Student: The target is a Rhizobium response regulatory domain-containing protein: MRILLVEDNILLGGALQEHLSSMGWDVIWVTGYRLGADILCRMSFDIICLDRRLPDGDGFDLLRRGLARCPTIIMSAFDQLSDRLEAKRLGAADYLIKPFRLEKLTHRIGLLAGLEPSRVPALSPSRP

The starting binder is a nanobody: DVQLVESGGGLVQPGGSLRLSCAYSGSSVRFIAMDWYRQAPGKERELVAGILLDEFAAADSTNYADSVKGRFTISRDSAKNTVYLQMNSLKPEDTAVYYCNAIAQRRRPLLAYWGQGTQVTVSS

The predicted pose of the binder on its target:
């Protein structure tokens, strides 16, 4: 399974890439809009994890341009209904509010990929 | 840590040919794509040709700017870690500094890396 991670925060992006890769997934990590758009034009992905606010653009524009041709999870610091509705209107499959536990993201990816329940990473209630 | 070395530029008459080379290297680096860009004086840098280096694909995927289709060919030699741009039927409009660009990943995010450039001059 190939995942595009679009995240400009080096610490969070590094932690996400490491964690997702530990699941045996092939993770391509970009930190900006323009490189993300270029890669989406050239490669196919099974899942996209997308930060909305990028230093060189709005991550939602990848959806508006039709470049996100697979299930897309939005990662956002903004928890406003208007943002969630816009993500849904653009066809996003999920919307996660930062900060979130890394296991929450892997669990949501597992559900979107149609993995068997025993193979979907579980959310740990005893961990932050 | 990523190094790109361009060569093969020079002066050529209209209708002539040149072959540019870009040697790429880096310890524990995953090279995803290699592209050639060019920048003429007073102009913005533009994509000329690109090649996707998918290690699991049976064949490389290439793309070209409309202005060079049928005249330029991008290719690679994986054994030498080198990408080539064969430029045929050169025109004065092709005069520019040509840059090799690598899209690559190590233990860091995927980044774009640039060579220093090589001058191509097409003049009678």
């Amino acid at each position: 399974m190939r995942i595009l991670l679009v995240e400009d925060n080096i610490l969070l992006g590094g932690a996400l890439q490491e964690h997702l890769s530990s699941m045996g997934w092939d993770v391509i990590w970009v930190t900006g809009y323009r490189l993300g758009a270029d890669i989406l034009c050239r490669m196919s992905f099974d899942i996209i994890c997308l930060d909305r606010r990028l230093p060189d653009g709005d991550g939602f524009d990848l959806l508006r341009r039709g470049l996100a041709r697979c299930p897309t999870i939005i990662m956002s610091a903004f928890d406003q209904l208007s943002d969630r509705l816009e993500a849904k209107r653009l066809g996003a499959a999920d919307y996660l509010i930062k900060p979130f536990r890394l296991e929450k993201l892997t669990h949501r990816i597992g559900l979107l990929a149609g993995l068997e329940p025993s193979r979907v990473p579980a959310l740990s209630p005893s961990r932050p | 840590d990523v190094q790109l070395v361009e060569s093969g530029g020079g002066l050529v008459q209209p209708g002539g040919s040149l072959r540019l080379s870009c040697a790429y290297s880096g310890s524990s680096v995953r090279f995803i794509a290699m592209d050639w860009y060019r920048q003429a004086p007073g102009k913005e840098r533009e994509l000329v040709a690109g090649i996707l280096l998918d290690e699991f694909a049976a064949a490389d995927s290439t793309n070209y700017a409309d202005s060079v289709k049928g005249r330029f060919t991008i290719s690679r030699d994986s054994a030498k870690n080198t990408v080539y741009l064969q430029m045929n039927s050169l025109k004065p409009e092709d005069t520019a500094v040509y840059y090799c660009n690598a899209i690559a990943q190590r233990r860091r995010p995927l980044l774009a890396y640039w060579g220093q450039g090589t001058q191509v001059t097409v003049s009678s």

Where do they meet?

Tutor: Around the target's Asp26 to Val30 strand, neighbouring Arg2, and the helix and loop spanning Leu35 to Asp46. All structures and outcomes here are computed, not measured. Numbering runs sequentially along each chain, and residues are the binder's unless marked as the target's.

Student: Call the best design so far the template. Which binds more tightly, that or a variant with leucine in place of Gln105?

Tutor: The template, by prediction. In CDR3, Gln105 hydrogen-bonds to the backbone of target Val27. Leucine's side chain cannot, and only grazes the strand.

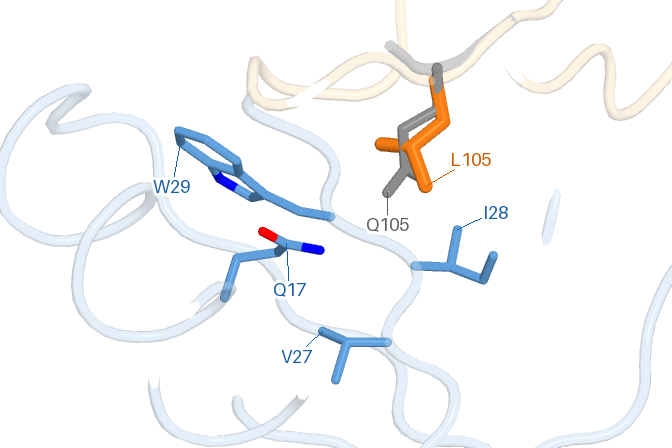
Leucine (orange) in place of Gln105 (gray), with target Val27, Ile28 and Trp29 (blue). In every panel, a dashed line is a polar contact in that particular model; the text counts only contacts that most of the models share.

Student: Should I expect tyrosine in place of Ala33, with isoleucine in place of Pro109, to leave binding intact?

Tutor: Expect it to worsen greatly. Pro109 rests against target Trp29 and Thr31, while Ala33 skims target Arg42. The variant has no reliable placement, and neither change can be blamed alone.

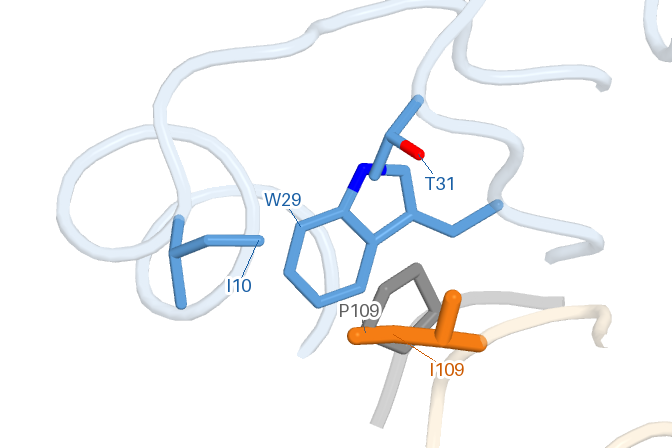
Isoleucine in place of Pro109, with target Trp29 and Thr31.

Student: How does tyrosine in place of Leu110 fare?

Tutor: It probably underperforms badly. Leu110 pairs its backbone with target Trp29 and nestles against target Val30, Leu35 and Ile39. No convincing complex emerges with tyrosine, perhaps because its ring is too bulky.

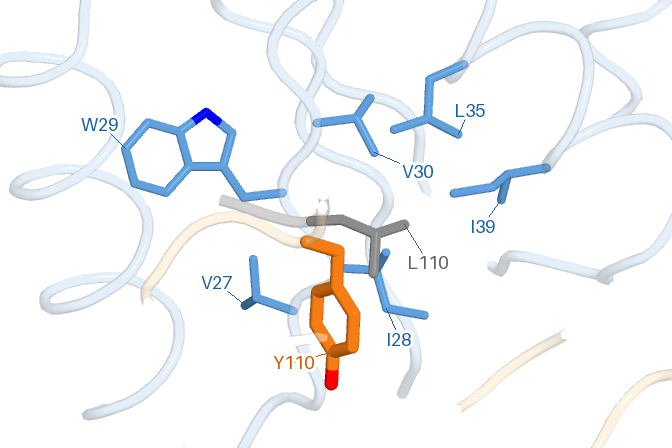
Tyrosine in place of Leu110, with target Val30, Leu35 and Ile39.

Student: Which binds better, tyrosine in place of Phe56 or the template?

Tutor: Neither; their predictions look equivalent. This CDR2 ring goes from brushing target Arg2 to lying against it, without evident benefit, so the template stays.

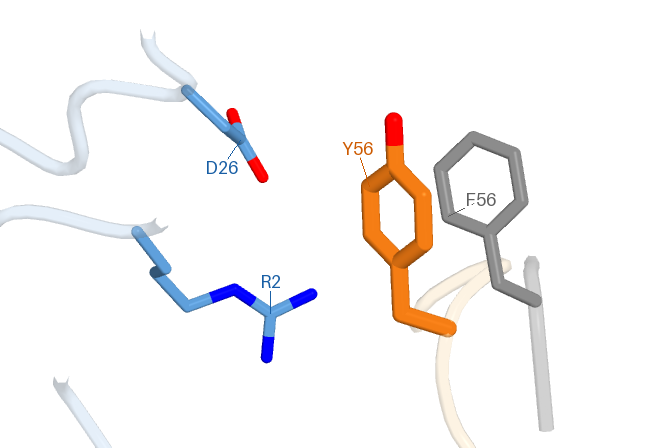
Tyrosine in place of Phe56, with target Arg2 and Asp26.

Student: Should threonine in place of Leu110 alter binding?

Tutor: Expect it to stay intact, though the template keeps leucine. Threonine loses target Ile39, retains the other contacts and adds a hydrogen bond to target Trp29's backbone, which may compensate.

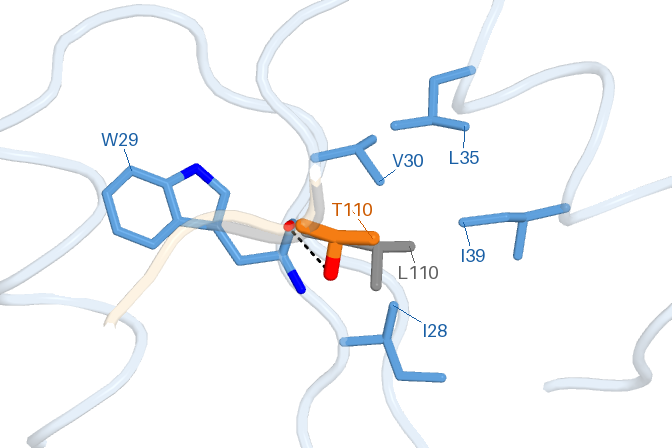
Threonine in place of Leu110, with target Trp29, Val30 and Leu35.

Student: How would you rate tryptophan in place of Pro109?

Tutor: Probably far below the template, with no dependable docking. Proline's compact, rigid ring may fit against target Trp29 and Thr31 in a way the large indole cannot.

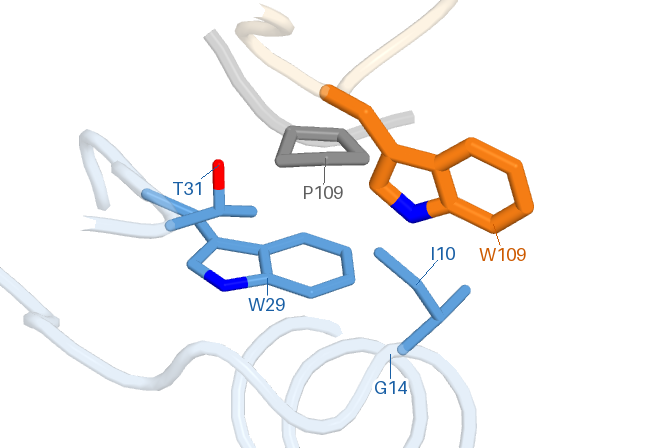
Tryptophan in place of Pro109, with target Trp29 and Thr31.

Student: Compare tyrosine in place of Asp35, plus phenylalanine in place of Asp54, with the template. Which binds more tightly?

Tutor: The template, by a wide predicted margin. Asp35 forms a salt bridge with target Arg42, and Asp54 with target Arg2. Uncharged rings can make neither, and the variant's placement is uncertain. Their separate costs are unknown.

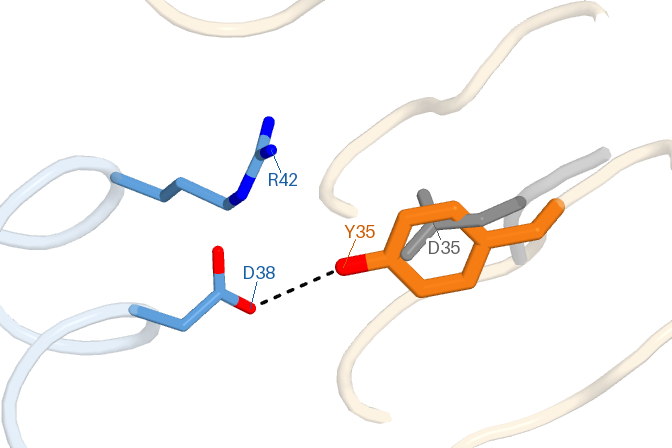
Tyrosine in place of Asp35, with target Asp38 and Arg42.

Student: Would asparagine in place of Leu110 affect binding?

Tutor: Expect a large loss, with no trustworthy complex. Asparagine is polar like threonine but lacks its methyl group, so target Val30 and Leu35 may need some nonpolar surface here.

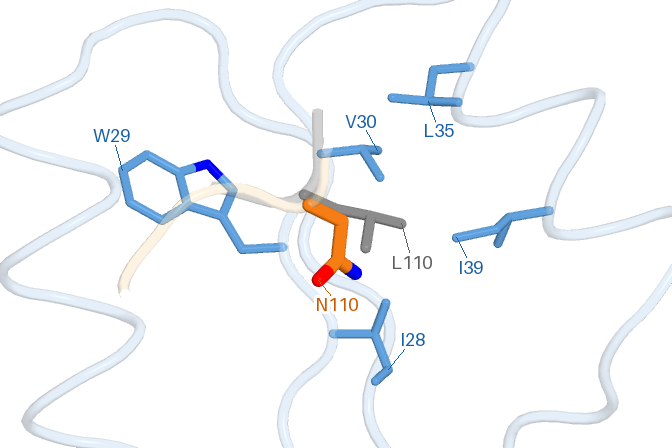
Asparagine in place of Leu110, with target Val30, Leu35 and Ile39.

Student: Evaluate lysine in place of Arg30.

Tutor: It probably underperforms. In CDR1, Arg30 forms a salt bridge with target Asp26, whereas lysine finds no lasting contact. Arginine's reach and forked tip may matter beyond its charge.

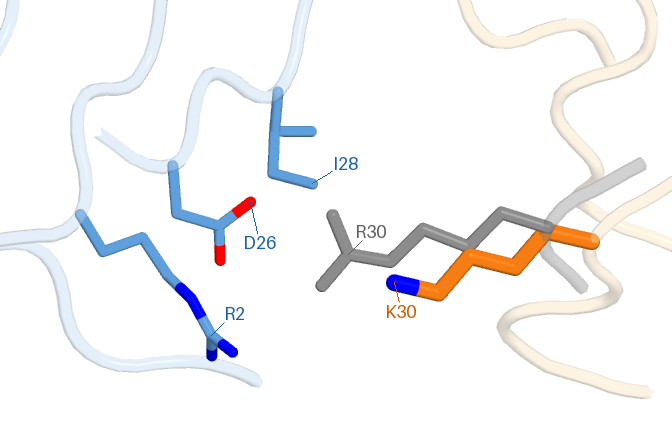
Lysine in place of Arg30, with target Arg2 and Asp26.

Student: Which binds better, asparagine in place of Arg107 or the template?

Tutor: The variant is predicted to, and becomes the template. Arg107 only grazes target Gln17, and asparagine has no stable partner. The benefit may be indirect: Ile32 now meets target Ile28, and Phe56 leans on target Arg2.

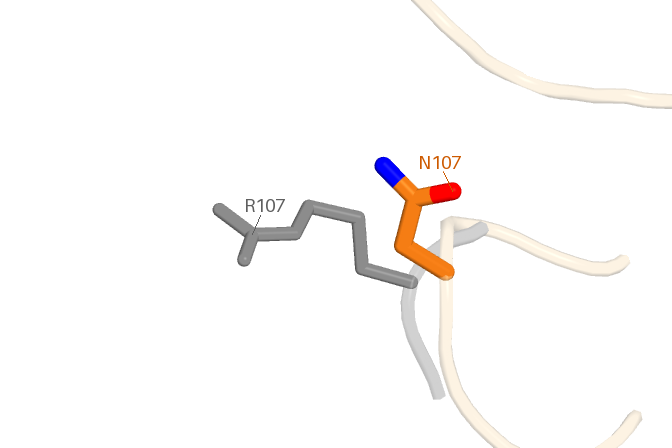
Asparagine in place of Arg107, with no target residue near enough to draw.

Student: Should binding stay the same with asparagine in place of Arg30?

Tutor: Expect it to fall sharply. The short, neutral side chain loses the bridge to target Asp26, and Ile32 leaves target Ile28.

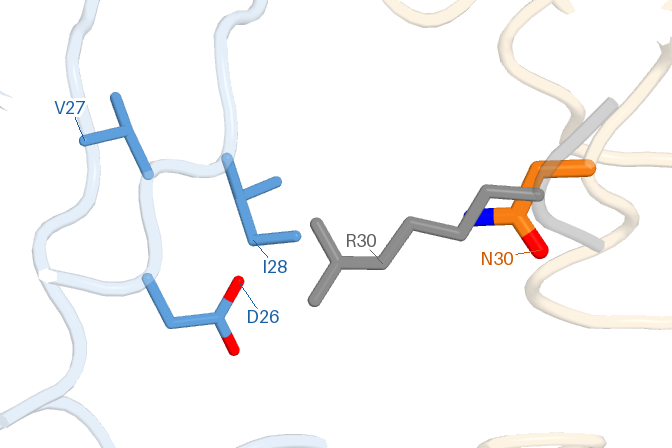
Asparagine in place of Arg30, with target Asp26 and Ile28.

Student: How does glycine in place of Arg108 compare?

Tutor: It probably outperforms the template by far, and is carried forward. Arginine merely brushes target Trp29, while glycine's backbone hydrogen-bonds to target Gln17. Its flexibility may let CDR3 settle better, although Leu110 loses target Leu35.

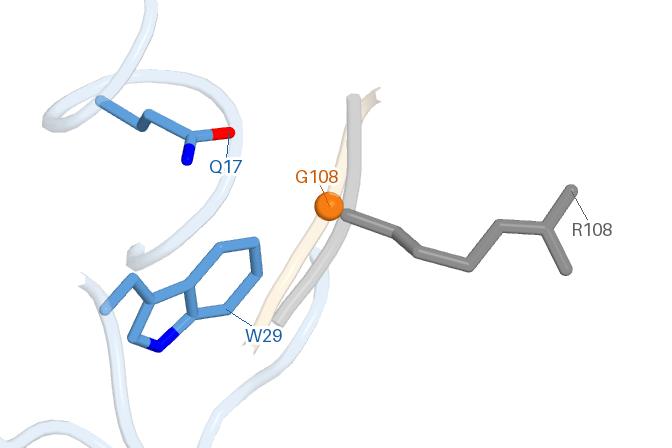
Glycine in place of Arg108, with target Gln17 and Trp29.

Student: With glutamate in place of Asp35 and isoleucine in place of Leu52, does variant or template bind more tightly?

Tutor: Predictions strongly favor the template. Glutamate keeps the bridge to target Arg42; isoleucine still touches that arginine but loses target Met43. These modest shifts don't explain so large a drop.

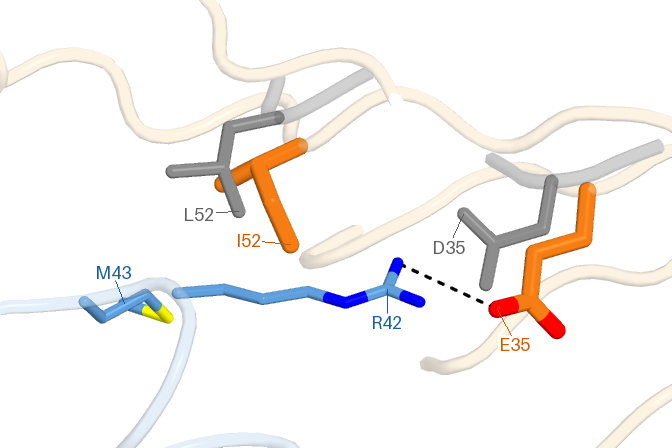
Isoleucine in place of Leu52 and glutamate in place of Asp35, with target Arg42 and Met43.

Student: Should proline in place of Leu110 leave binding intact?

Tutor: Expect it to become much worse, without a credible docking. Proline lacks a backbone amide hydrogen and restricts the chain, which probably disrupts pairing with target Trp29.

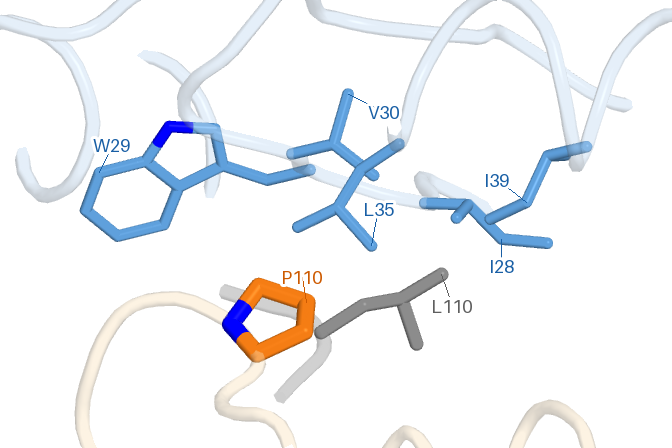
Proline in place of Leu110, with target Ile28, Trp29 and Val30.

Student: Evaluate tyrosine in place of Ile51 together with arginine in place of Phe56.

Tutor: The pair probably outperforms the template, and both are kept. Position 51 only skims target Arg42 either way. Arg56 still lies against target Arg2, despite their like charges, and adds a salt bridge to target Asp46 plus backbone and side-chain hydrogen bonds with target Ser44. Ala58 also gains backbone pairing with target Arg42. The contacts suggest Arg56, but this trial cannot apportion credit.

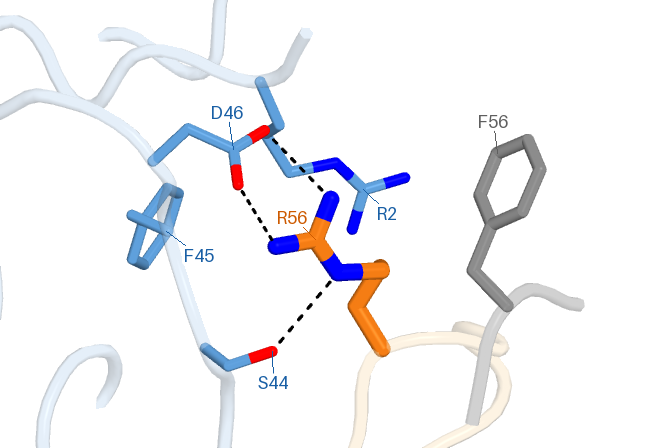
Arginine in place of Phe56, the old binder overlaid on the new pose, with target Arg2, Ser44 and Asp46.

Student: Which binds better, glutamate in place of Ala33 or the template?

Tutor: The template, as modelled. Alanine hardly reaches target Arg42; glutamate forms a salt bridge with it, but Asp35 loses its own. The acids apparently compete for one partner.

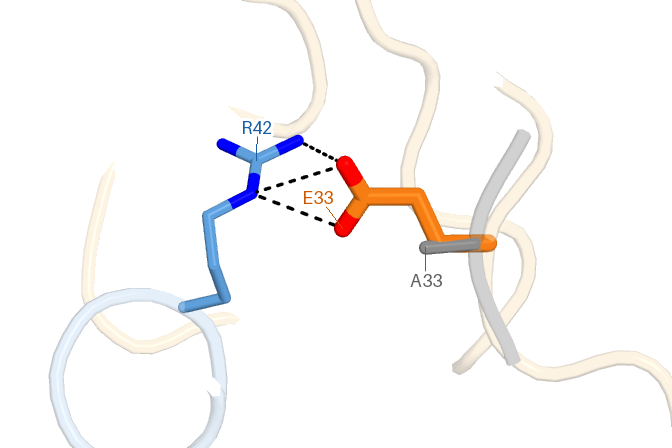
Glutamate in place of Ala33, with target Arg42.

Student: Would glutamate in place of Asp54 alter binding?

Tutor: Expect little difference, so aspartate stays. Both acids bridge to target Arg2 and touch target Met43, suggesting room for either length.

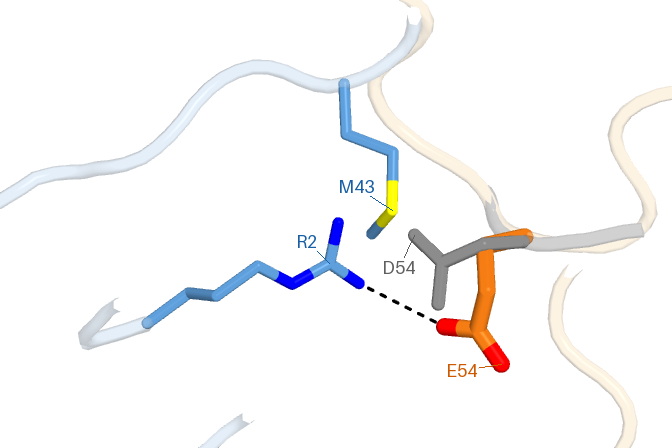
Glutamate in place of Asp54, with target Arg2 and Met43.

Student: How does tyrosine in place of Arg56 fare?

Tutor: It probably underperforms. Tyrosine keeps contact with target Arg2 but loses the bonds to target Ser44 and Asp46. Since Tyr51 is unchanged, this supports a contribution from Arg56 itself.

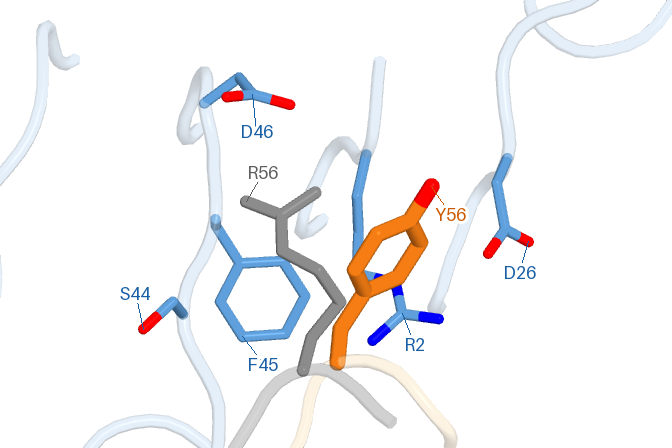
Tyrosine in place of Arg56, with target Arg2, Ser44 and Asp46.

Student: Which design is best overall?

Tutor: The one carrying Tyr51, Arg56, Asn107 and Gly108, predicted to bind far better than the start: DVQLVESGGGLVQPGGSLRLSCAYSGSSVRFIAMDWYRQAPGKERELVAGYLLDERAAADSTNYADSVKGRFTISRDSAKNTVYLQMNSLKPEDTAVYYCNAIAQRNGPLLAYWGQGTQVTVSS

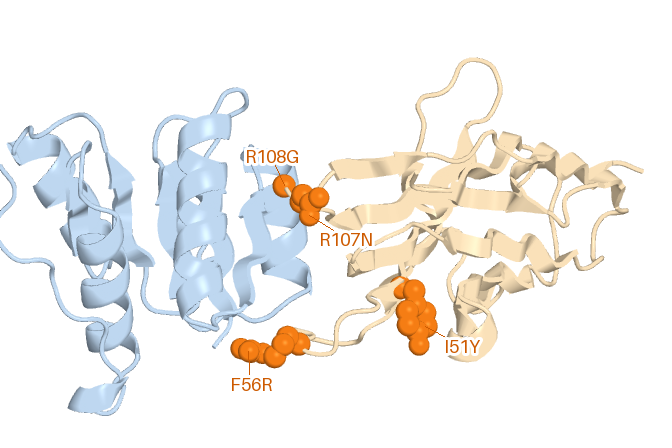
The final complex, with target pale blue, binder pale orange and side chains differing from the start as orange spheres.

Student: What does this target want from a binder?

Tutor: Along its strand, the predictions favor a close-fitting CDR3: Gln105 for hydrogen bonding, Asn107 and Gly108 over arginines, compact Pro109, and leucine or threonine at 110. They also favor matched charges: Arg30 with target Asp26, Asp35 with target Arg42, either acid at 54 with target Arg2, and Arg56 with target Asp46. They disfavor bulky aromatics at 109 or 110, asparagine or proline at 110, shorter substitutes for Arg30, and a competing acid at 33.